Antibody Fv design against a Lachnospiraceae anti-sigma factor antagonist

The target is an anti-sigma factor antagonist from Lachnospiraceae: MEISEKTVGEVIQLSVSGNVDSISSSDLQQHILTAFQKKKNIVIDFSNVRYMSSAGLRALLLGQKTAMSKGGTLKLIHVQESVMSVFITAGFDKLLSIEL

The starting Fv, numbered sequentially along each chain: VH: EVQLVESGPALVKPTQTLTLTCSFSGFSPNLLFIGDSWIRQPPGKALEWLALILDVYGFEYITYSSSLKTRLTISKDTSKSQVVLTMTNMDPVDTATYYCAREEGDEDNFPRAMDLWGRGTLVTVSS VL: QPVLTQPPSASGTPGQRVTISCSGSSSNFRYSVVSWYQQVPGTAPKLLIYGNNNRASGVPDRFSGSKSATSASLAISGLQSEDEADYYCAAKHPLSPDYLVFGGGTKLTVL

Here is the predicted structure of the unmutated complex.
């Protein structure tokens, strides 16, 4: 799994590529936390992610908690149907801001 | 294993407020996903979802059936291991069996849909 | 508001394969996540299929689920007399105002 970062105004966009499994989820979590040290509004681009484990979902919810504590936002974009199905099953679509 | 039991009045009069309690017993350690729902079924008719209280990694979310939301309130009493549904302004068309149901998940298992159900309790609203 | 349409009834003979359809709006159904419930008369519903095609614990592998962009199906192979029950599809959808919507149910008769 690879993560690239770019800043667009007051928003940091993280582009994730590859599978988010139990090993790579800690790297995702660390990138999200580090990004929140710089800006309070983070967008995560999932266009190149086909698989997400439960550990990956935890990393996103901890990111959401961080966003709330900083008065900012966490938004997910370009979520593929296979990953979206997992989010909907677990109720994450009600807890996270996800652009369809 | 967690068990669910609905309790409440078997008979209510029109305009009265119905209060139903779902009591949870047993223990499932390390749960990270808990969704507790109320569902009803009028005699001979389809299931209808009413309300949800969702807890995912400590994040709570509450939502109601869009057609009934002005009449419904769901709450959790953690000290008694209970979930409570209140439905105002009962009418004979609200006569149904009322169920509570739970979706559970942990670190290794995503939640499956509602795989835990109470036996149901019949509530009759007199005419 | 999403509507799930099921045939009101279905039938088959022992040993046959039966399918029960569940259809929704084609513009929205691709994001739906479907589950299936069995309800034996006088009992609470029992989960059969979750996440479109996953069997719940203890459900025989003769039960299977599938989903397309416009519909979902429950298939029962090797039909047995104890499969006589009501079957409900249910769906979660990210744009639905309701967390969960049930279909109207299908009464399966085993001849």
């Amino acid at each position: 799994m690879e993560i690239s970062e770019k800043t667009v105004g007051e928003v940091i966009q993280l582009s994730v590529s590859g599978n988010v499994d139990s090993i790579s989820s800690s790297d995702l979590q660390q990138h999200i936390l580090t990004a929140f040290q710089k800006k309070k509004n983070i967008v995560i681009d999932f266009s190149n992610v086909r698989y997400m484990s439960s550990a990956g979902l935890r990393a996103l919810l901890l990111g959401q908690k961080t966003a709330m504590s900083k008065g900012g936002t966490l938004k997910l974009i370009h979520v593929q149907e296979s990953v979206m199905s997992v989010f909907i099953t677990a109720g994450f679509d009600k807890l996270l801001s996800i652009e369809l | 294993e967690v068990q669910l039991v609905e309790s409440g009045p078997a008979l209510v009069k029109p305009t009265q407020t119905l209060t139903l309690t779902c009591s949870f017993s047993g223990f499932s350690p390390n749960l990270l996903f808990i969704g507790d729902s109320w569902i009803r079924q009028p005699p001979g008719k389809a299931l209808e979802w009413l309300a949800l209280i969702l807890d995912v990694y400590g994040f709570e979310y509450i939502t109601y059936s869009s057609s009934l939301k002005t009449r419904l309130t769901i709450s959790k009493d953690t000290s008694k291991s209970q979930v409570v549904l209140t439905m105002t302004n009962m009418d004979p068309v609200d006569t149904a069996t009322y169920y509570c149901a739970r979706e559970e998940g942990d670190e290794d298992n995503f939640p499956r849909a509602m795989d835990l159900w109470g036996r149901g309790t019949l509530v009759t609203v007199s005419s | 508001q999403p509507v799930l349409t099921q045939p009101p009834s279905a039938s088959g003979t022992p040993g046959q394969r039966v399918t029960i359809s569940c259809s929704g709006s084609s513009s929205n159904f691709r994001y739906s996540v479907v589950s299936w419930y069995q309800q034996v008369p006088g009992t609470a519903p029992k989960l059969l299929i979750y996440g479109n095609n996953n069997r719940a614990s203890g459900v025989p592998d003769r039960f299977s689920g599938s989903k397309s962009a416009t519909s979902a199906s429950l298939a029962i192979s090797g039909l047995q007399s104890e499969d006589e029950a009501d079957y409900y599809c249910a769906a979660k959808h990210p744009l639905s105002p309701d967390y969960l919507v049930f279909g109207g149910g299908t009464k399966l008769t085993v001849l």

All structures and changes in binding described here are predicted, not measured.

The first mutant, VH F110->L with VL L95->F, is expected to raise affinity for the target. In CDR-H3, the smaller leucine keeps target S54 and V86 but lets go of S53 and L57. In CDR-L3, the new phenylalanine trades target L100 for M84 and D93, with a backbone hydrogen bond to D93, while VL Y31 picks up target M84 and L100. The VL gains may outweigh the VH losses, though the two changes cannot be separated. This becomes the working design.

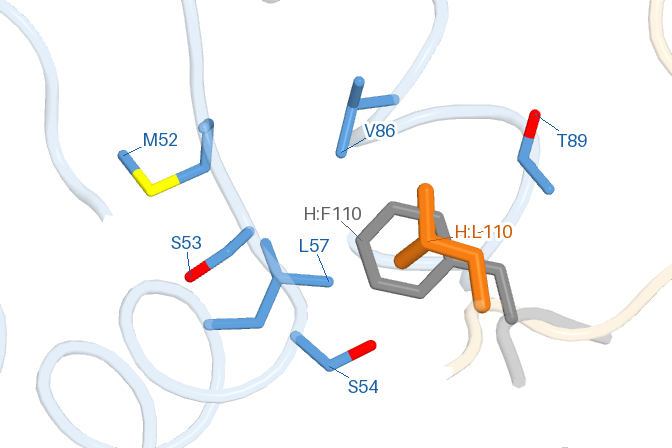
VH F110->L near target S53, S54, L57 and V86, with the old side chain gray, the new one orange and target residues blue. Here and below, any dashes link polar atoms that lie close in one sampled model; the discussion ignores those that don't recur across predictions.

Relative to the working design, VL P94->L with VL Y99->F makes the predicted interaction stronger. Both sit in CDR-L3. Proline reaches only target I88, whereas leucine also lies against M84, D93 and L100, plausibly covering more of a largely hydrophobic patch. VL 99 gives up a glancing contact with target T89, and VL R30 settles against target E81. Both changes are kept.

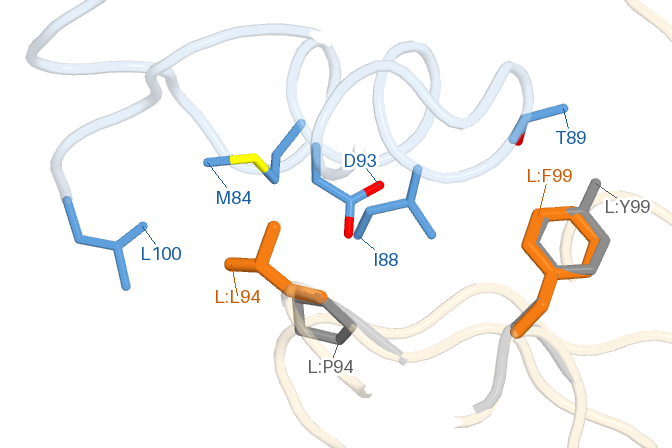
VL P94->L and Y99->F beside target M84, I88, T89, D93 and L100.

With VH L54->V, VH L110->P and VL R30->S set against the working design, the predicted advantage goes to the working design. Serine in CDR-L1 loses the arginine's salt bridge to target E81, a likely cost. The proline still meets target V86, but the shorter valine in CDR-H2 no longer grazes target A90 and G91, and nearby VH V56 and Y57 each lose a target leucine.

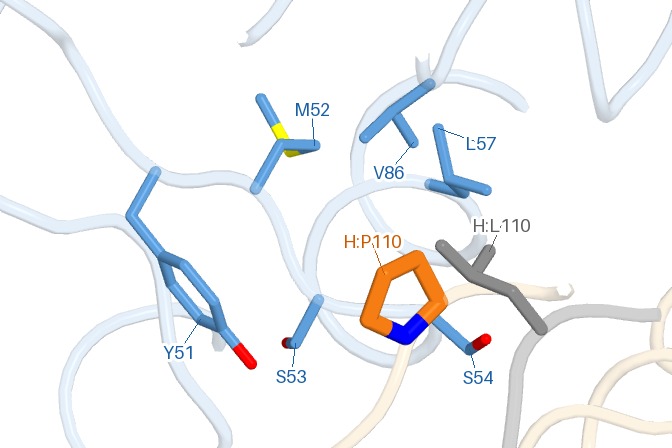
VH L110->P near target S53, S54, L57 and V86.

Combining VH L32->Y, Y57->W and D108->G is expected to improve affinity. The tryptophan in CDR-H2 gives up a hydrogen bond to the backbone of target S54, but its broader ring lies along helical S54, L57, R58 and L61, and the extra burial may repay that loss. The new CDR-H1 tyrosine reaches target S54, where leucine has no lasting contact, and the glycine brushes the same serine. All three enter the working design.

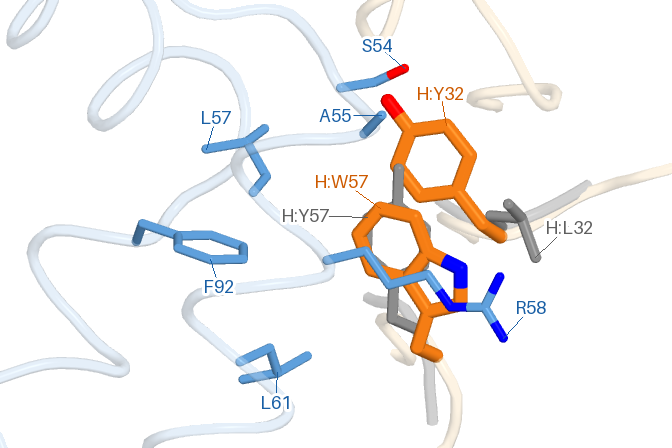
VH Y57->W and L32->Y beside target S54, L57, R58 and L61.

Compared with that design, VH G108->M plus VL S96->N makes the modelled interaction much weaker. VH 108 gains a backbone hydrogen bond to target S54, but in CDR-L3 both residue 96 and H93 lose theirs to target K94. The small serine may be what lets that loop sit close, although removing a glycine could also strain CDR-H3. Neither change is kept.

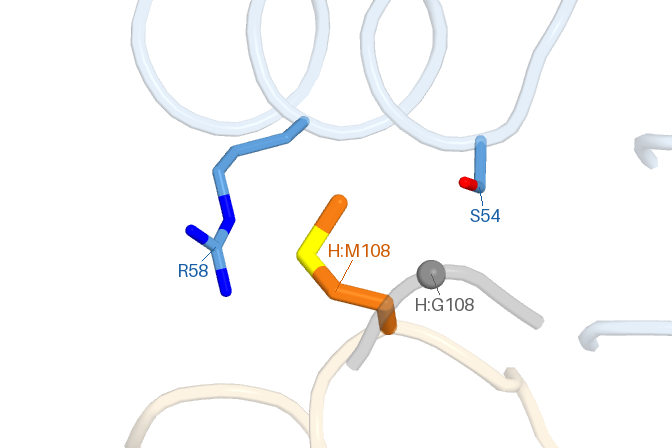
VH G108->M near target S54 and R58, with the old binder superposed on the new pose.

VH W57->Q with VL S32->L, against the working design, leaves the working design far ahead in predicted binding. The mutant cannot be placed reliably, so its contacts are unknown. Glutamine would remove the aromatic surface covering the target helix, and leucine adds bulk in CDR-L1 where serine only skims target I88.

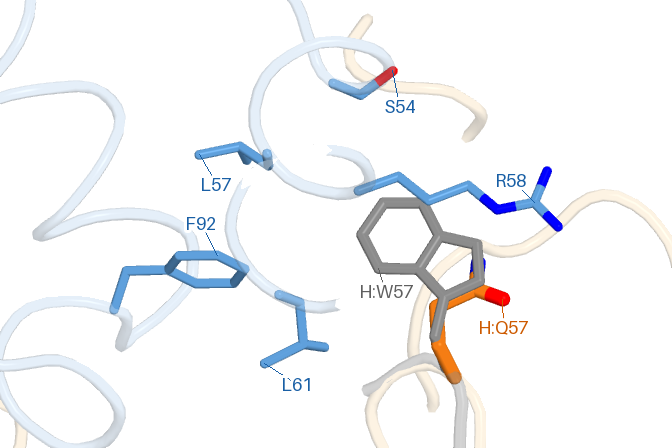
VH W57->Q, laid onto the earlier design's pose, near target S54, L57, R58 and L61.

Together, VH W57->H, F59->S and L110->M are expected to lower affinity sharply. Histidine holds only target R58, albeit with a backbone hydrogen bond, and serine keeps target L61 but loses K65. Methionine adds target T89 to its contact with V86. Shrinking two CDR-H2 aromatics probably uncovers more helix than that gain can offset, and VL contacts with target E81 and S85 also slip.

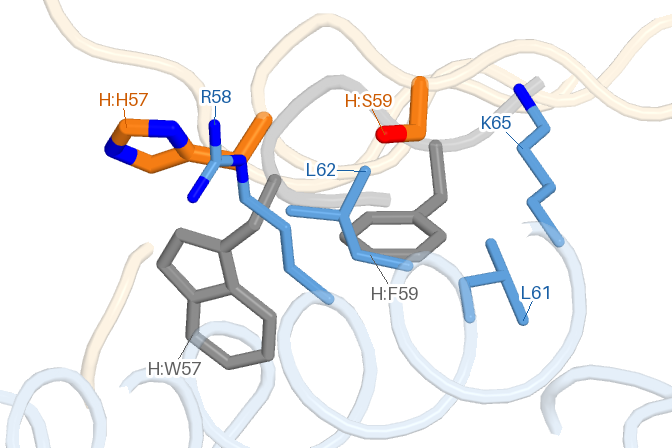
VH W57->H and F59->S near target R58, L61 and K65, with the old binder superposed on the new pose.

Relative to the working design, VH G108->S with VL L94->S and S96->A weakens the predicted interaction. Serine at VL 94 retains only target I88, alanine loses the backbone bond to target K94, and VL F95, between them, comes off target D93. Since VH 108 forfeits only a faint contact, the loosened CDR-L3 seems the likelier cause.

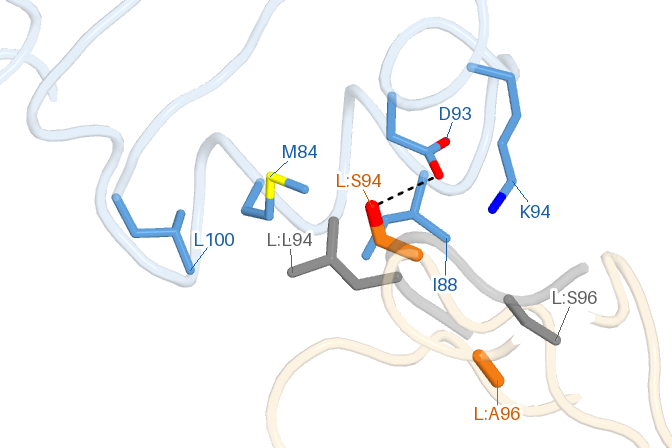
VL L94->S and S96->A beside target M84, I88, D93, K94 and L100.

For VH Y32->S with VL L94->Q, the computed comparison strongly favors the working design. Serine falls short of target S54. Glutamine keeps target M84 and I88 and gains a backbone hydrogen bond to K94, but drops D93 and L100, and VL F95 again loses target D93. A new polar contact apparently does not make up for the lost fit.

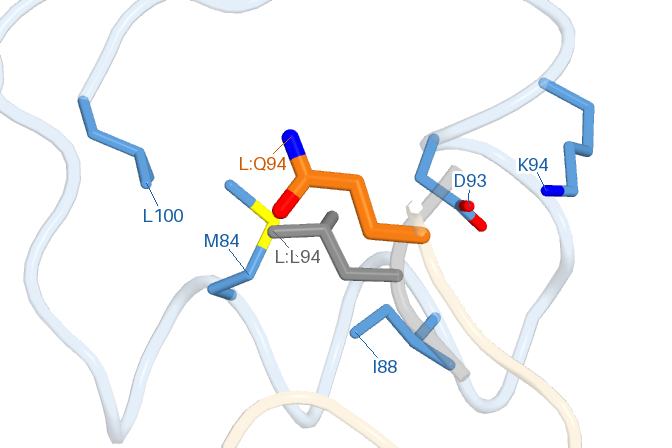
VL L94->Q among target M84, I88, D93, K94 and L100.

The pair VL S32->N and F99->K is expected to reduce affinity greatly. Both original residues make only marginal contact, the serine with target I88 and the phenylalanine with target G91 and K94. No dependable pose emerges, so contacts do not explain the loss. Lysine might be repelled by target K94, or the ring might be needed to support CDR-L3.

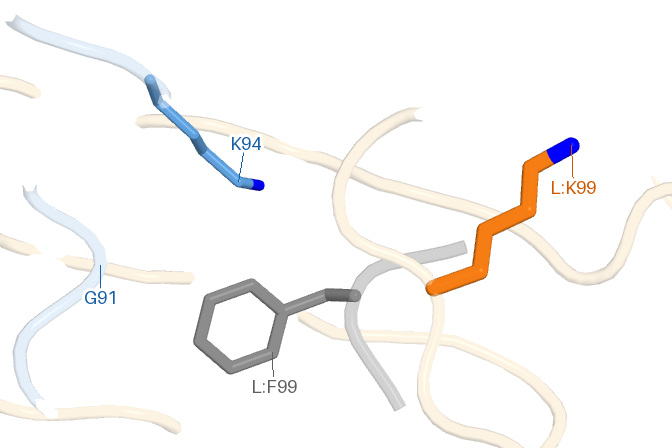
VL F99->K near target G91 and K94.

Next to the working design, VH G105->A and N109->E with VL L94->P leave the predicted interaction about as strong. The two CDR-H3 positions have little or no target contact either way. Proline retreats to target I88 alone, but VL F95 takes over target M84 and L100, which may compensate. Leucine at VL 94 thus appears dispensable in this setting. The working design is unchanged.

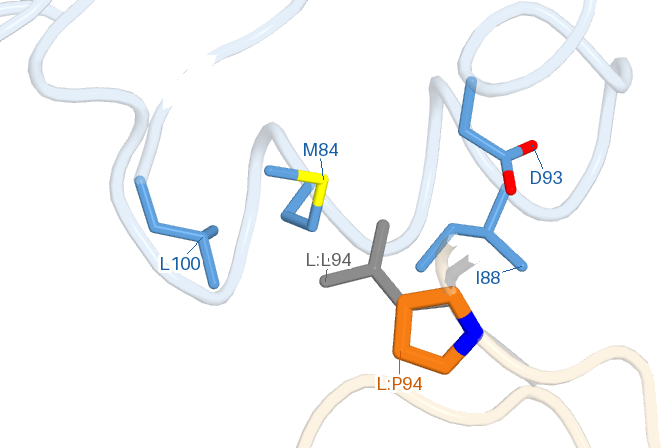
VL L94->P beside target M84, I88, D93 and L100.

Weighing VH Y32->I, VH L54->V and VL S32->V against the working design gives the latter a large predicted advantage. None of these beta-branched residues holds a contact, so the tyrosine's packing against target S54 goes, along with light touches on A90 and I88. VL L94 gains a backbone bond to target K94 while VL F95 leaves target D93, suggesting that the loops seat differently.

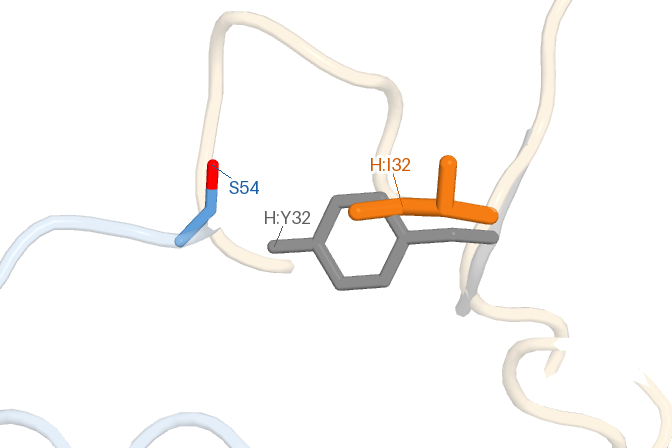
VH Y32->I next to target S54.

VL R30->G with VL S96->R is expected to cut affinity substantially. The original residues supply the salt bridge to target E81 and a backbone bond to target K94. The mutant's pose is too uncertain to read, but glycine cannot form that bridge, and the new arginine would bring bulk and positive charge toward the lysine.

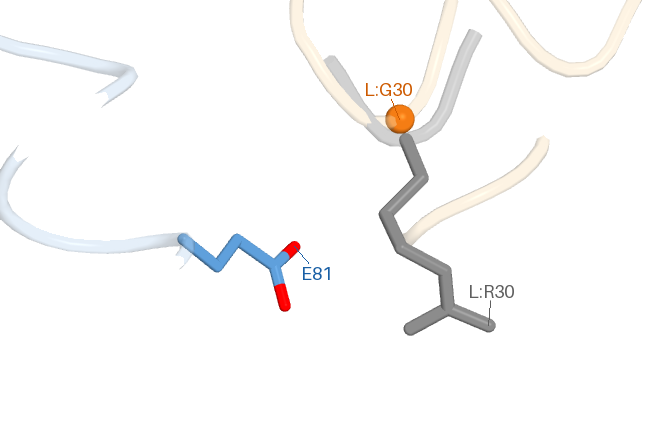
VL R30->G, laid onto the earlier design's pose, near target E81.

Relative to the working design, VH N109->E with VL L94->P and F95->Y makes the computed interaction weaker. VH 109 still grazes target S54, and proline again holds only target I88. Tyrosine hydrogen-bonds to the backbone of target I98, but loses D93 and does not cover M84 or L100. The first two changes were tolerated alongside VH G105->A, so suspicion falls on the added hydroxyl.

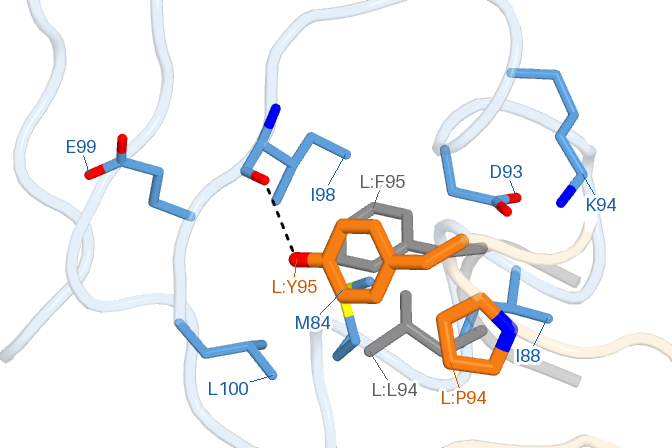
VL F95->Y and L94->P near target M84, I88, D93, I98 and L100.

With VH W57->H and VL L94->V, predicted binding favors the working design by a wide margin. Histidine bonds to the backbone of target S54 and meets R58 and L61, but misses L57. Valine keeps target M84 and I88 without reaching D93 or L100, and VL F95 shifts from target D93 to L100. Both smaller side chains probably leave their sites underfilled.

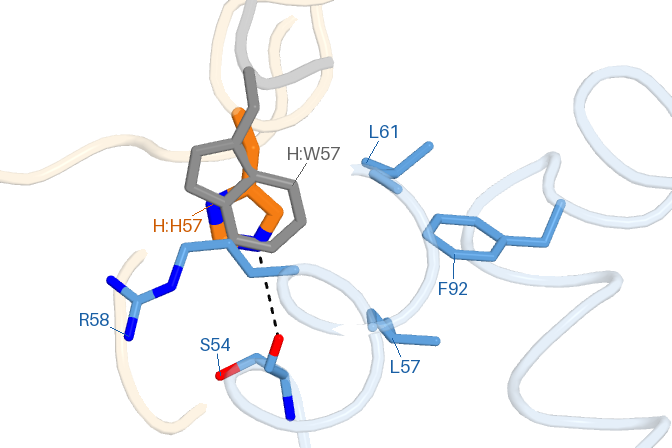
VH W57->H beside target S54, L57, R58 and L61.

VH Y32->Q with VL R30->N is expected to lower affinity. Glutamine loses target S54, and asparagine replaces the salt bridge to target E81 with a hydrogen bond, presumably a poorer match for the carboxylate. New VH contacts with target T89, F92 and L95 do not appear to compensate.

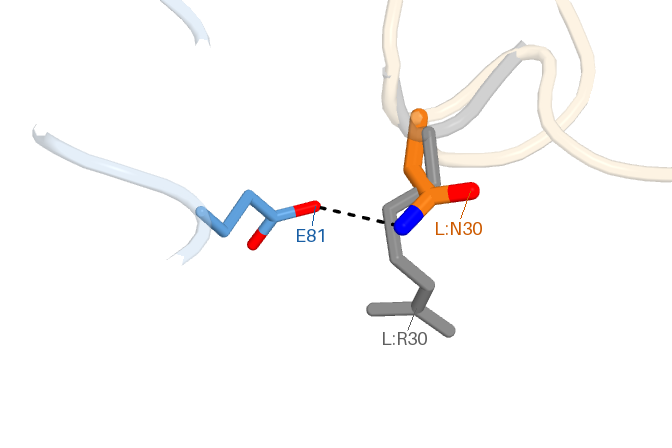
VL R30->N facing target E81.

Compared with the working design, VH W57->Q plus VL S96->Q makes the predicted interaction far weaker. With no trustworthy pose, the cause is uncertain, but the mutant replaces both the ring lying along the target helix and the serine whose position bonds to target K94. Neither change is carried forward.

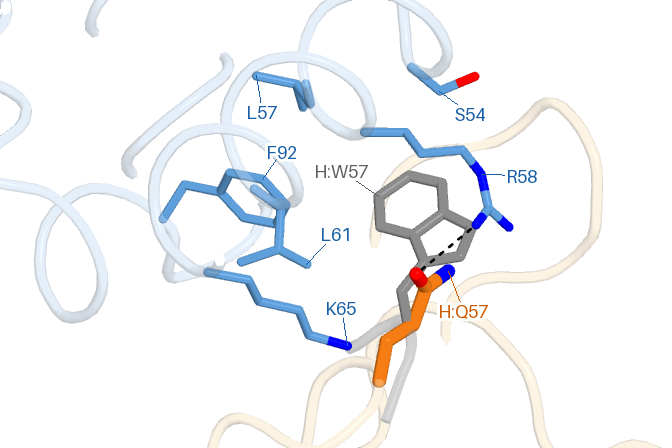
VH W57->Q near target S54, L57, R58, L61 and K65.

The best design overall is the fourth mutant, predicted to bind far better than the start. It carries VH L32->Y, Y57->W, D108->G and F110->L, with VL P94->L, L95->F and Y99->F: VH: EVQLVESGPALVKPTQTLTLTCSFSGFSPNLYFIGDSWIRQPPGKALEWLALILDVWGFEYITYSSSLKTRLTISKDTSKSQVVLTMTNMDPVDTATYYCAREEGDEGNLPRAMDLWGRGTLVTVSS VL: QPVLTQPPSASGTPGQRVTISCSGSSSNFRYSVVSWYQQVPGTAPKLLIYGNNNRASGVPDRFSGSKSATSASLAISGLQSEDEADYYCAAKHLFSPDFLVFGGGTKLTVL

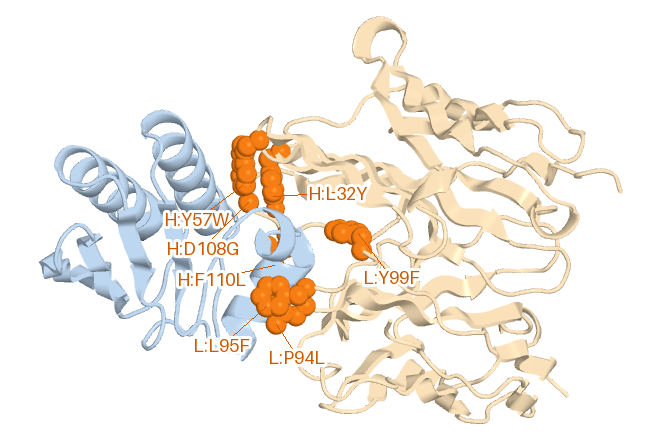
The final complex, with the target pale blue, the binder pale orange and side chains that differ from the start as orange spheres.

Because the changes always come in groups, the preferences of single positions are inferences. On the target helix from S54 to K65, the predictions favor broad aromatic cover: tryptophan at VH 57, supported by VH Y32 and F59. Leucine suffices at VH 110 against target V86. The target patch of M84, I88 and L100 suits nonpolar residues at VL 94 and 95, with leucine and phenylalanine favored and proline tolerated at 94 when the phenylalanine fills in.

Around these patches, the predictions favor arginine at VL 30 for target E81, and a CDR-L3 that keeps its backbone hydrogen bonds to target D93 and K94, with serine at VL 96. They argue against shrinking the CDR-H2 aromatics, putting polar residues at VL 94 or lysine at VL 99, enlarging VL S32 or VH G108, and making changes that draw VL F95 away from target D93.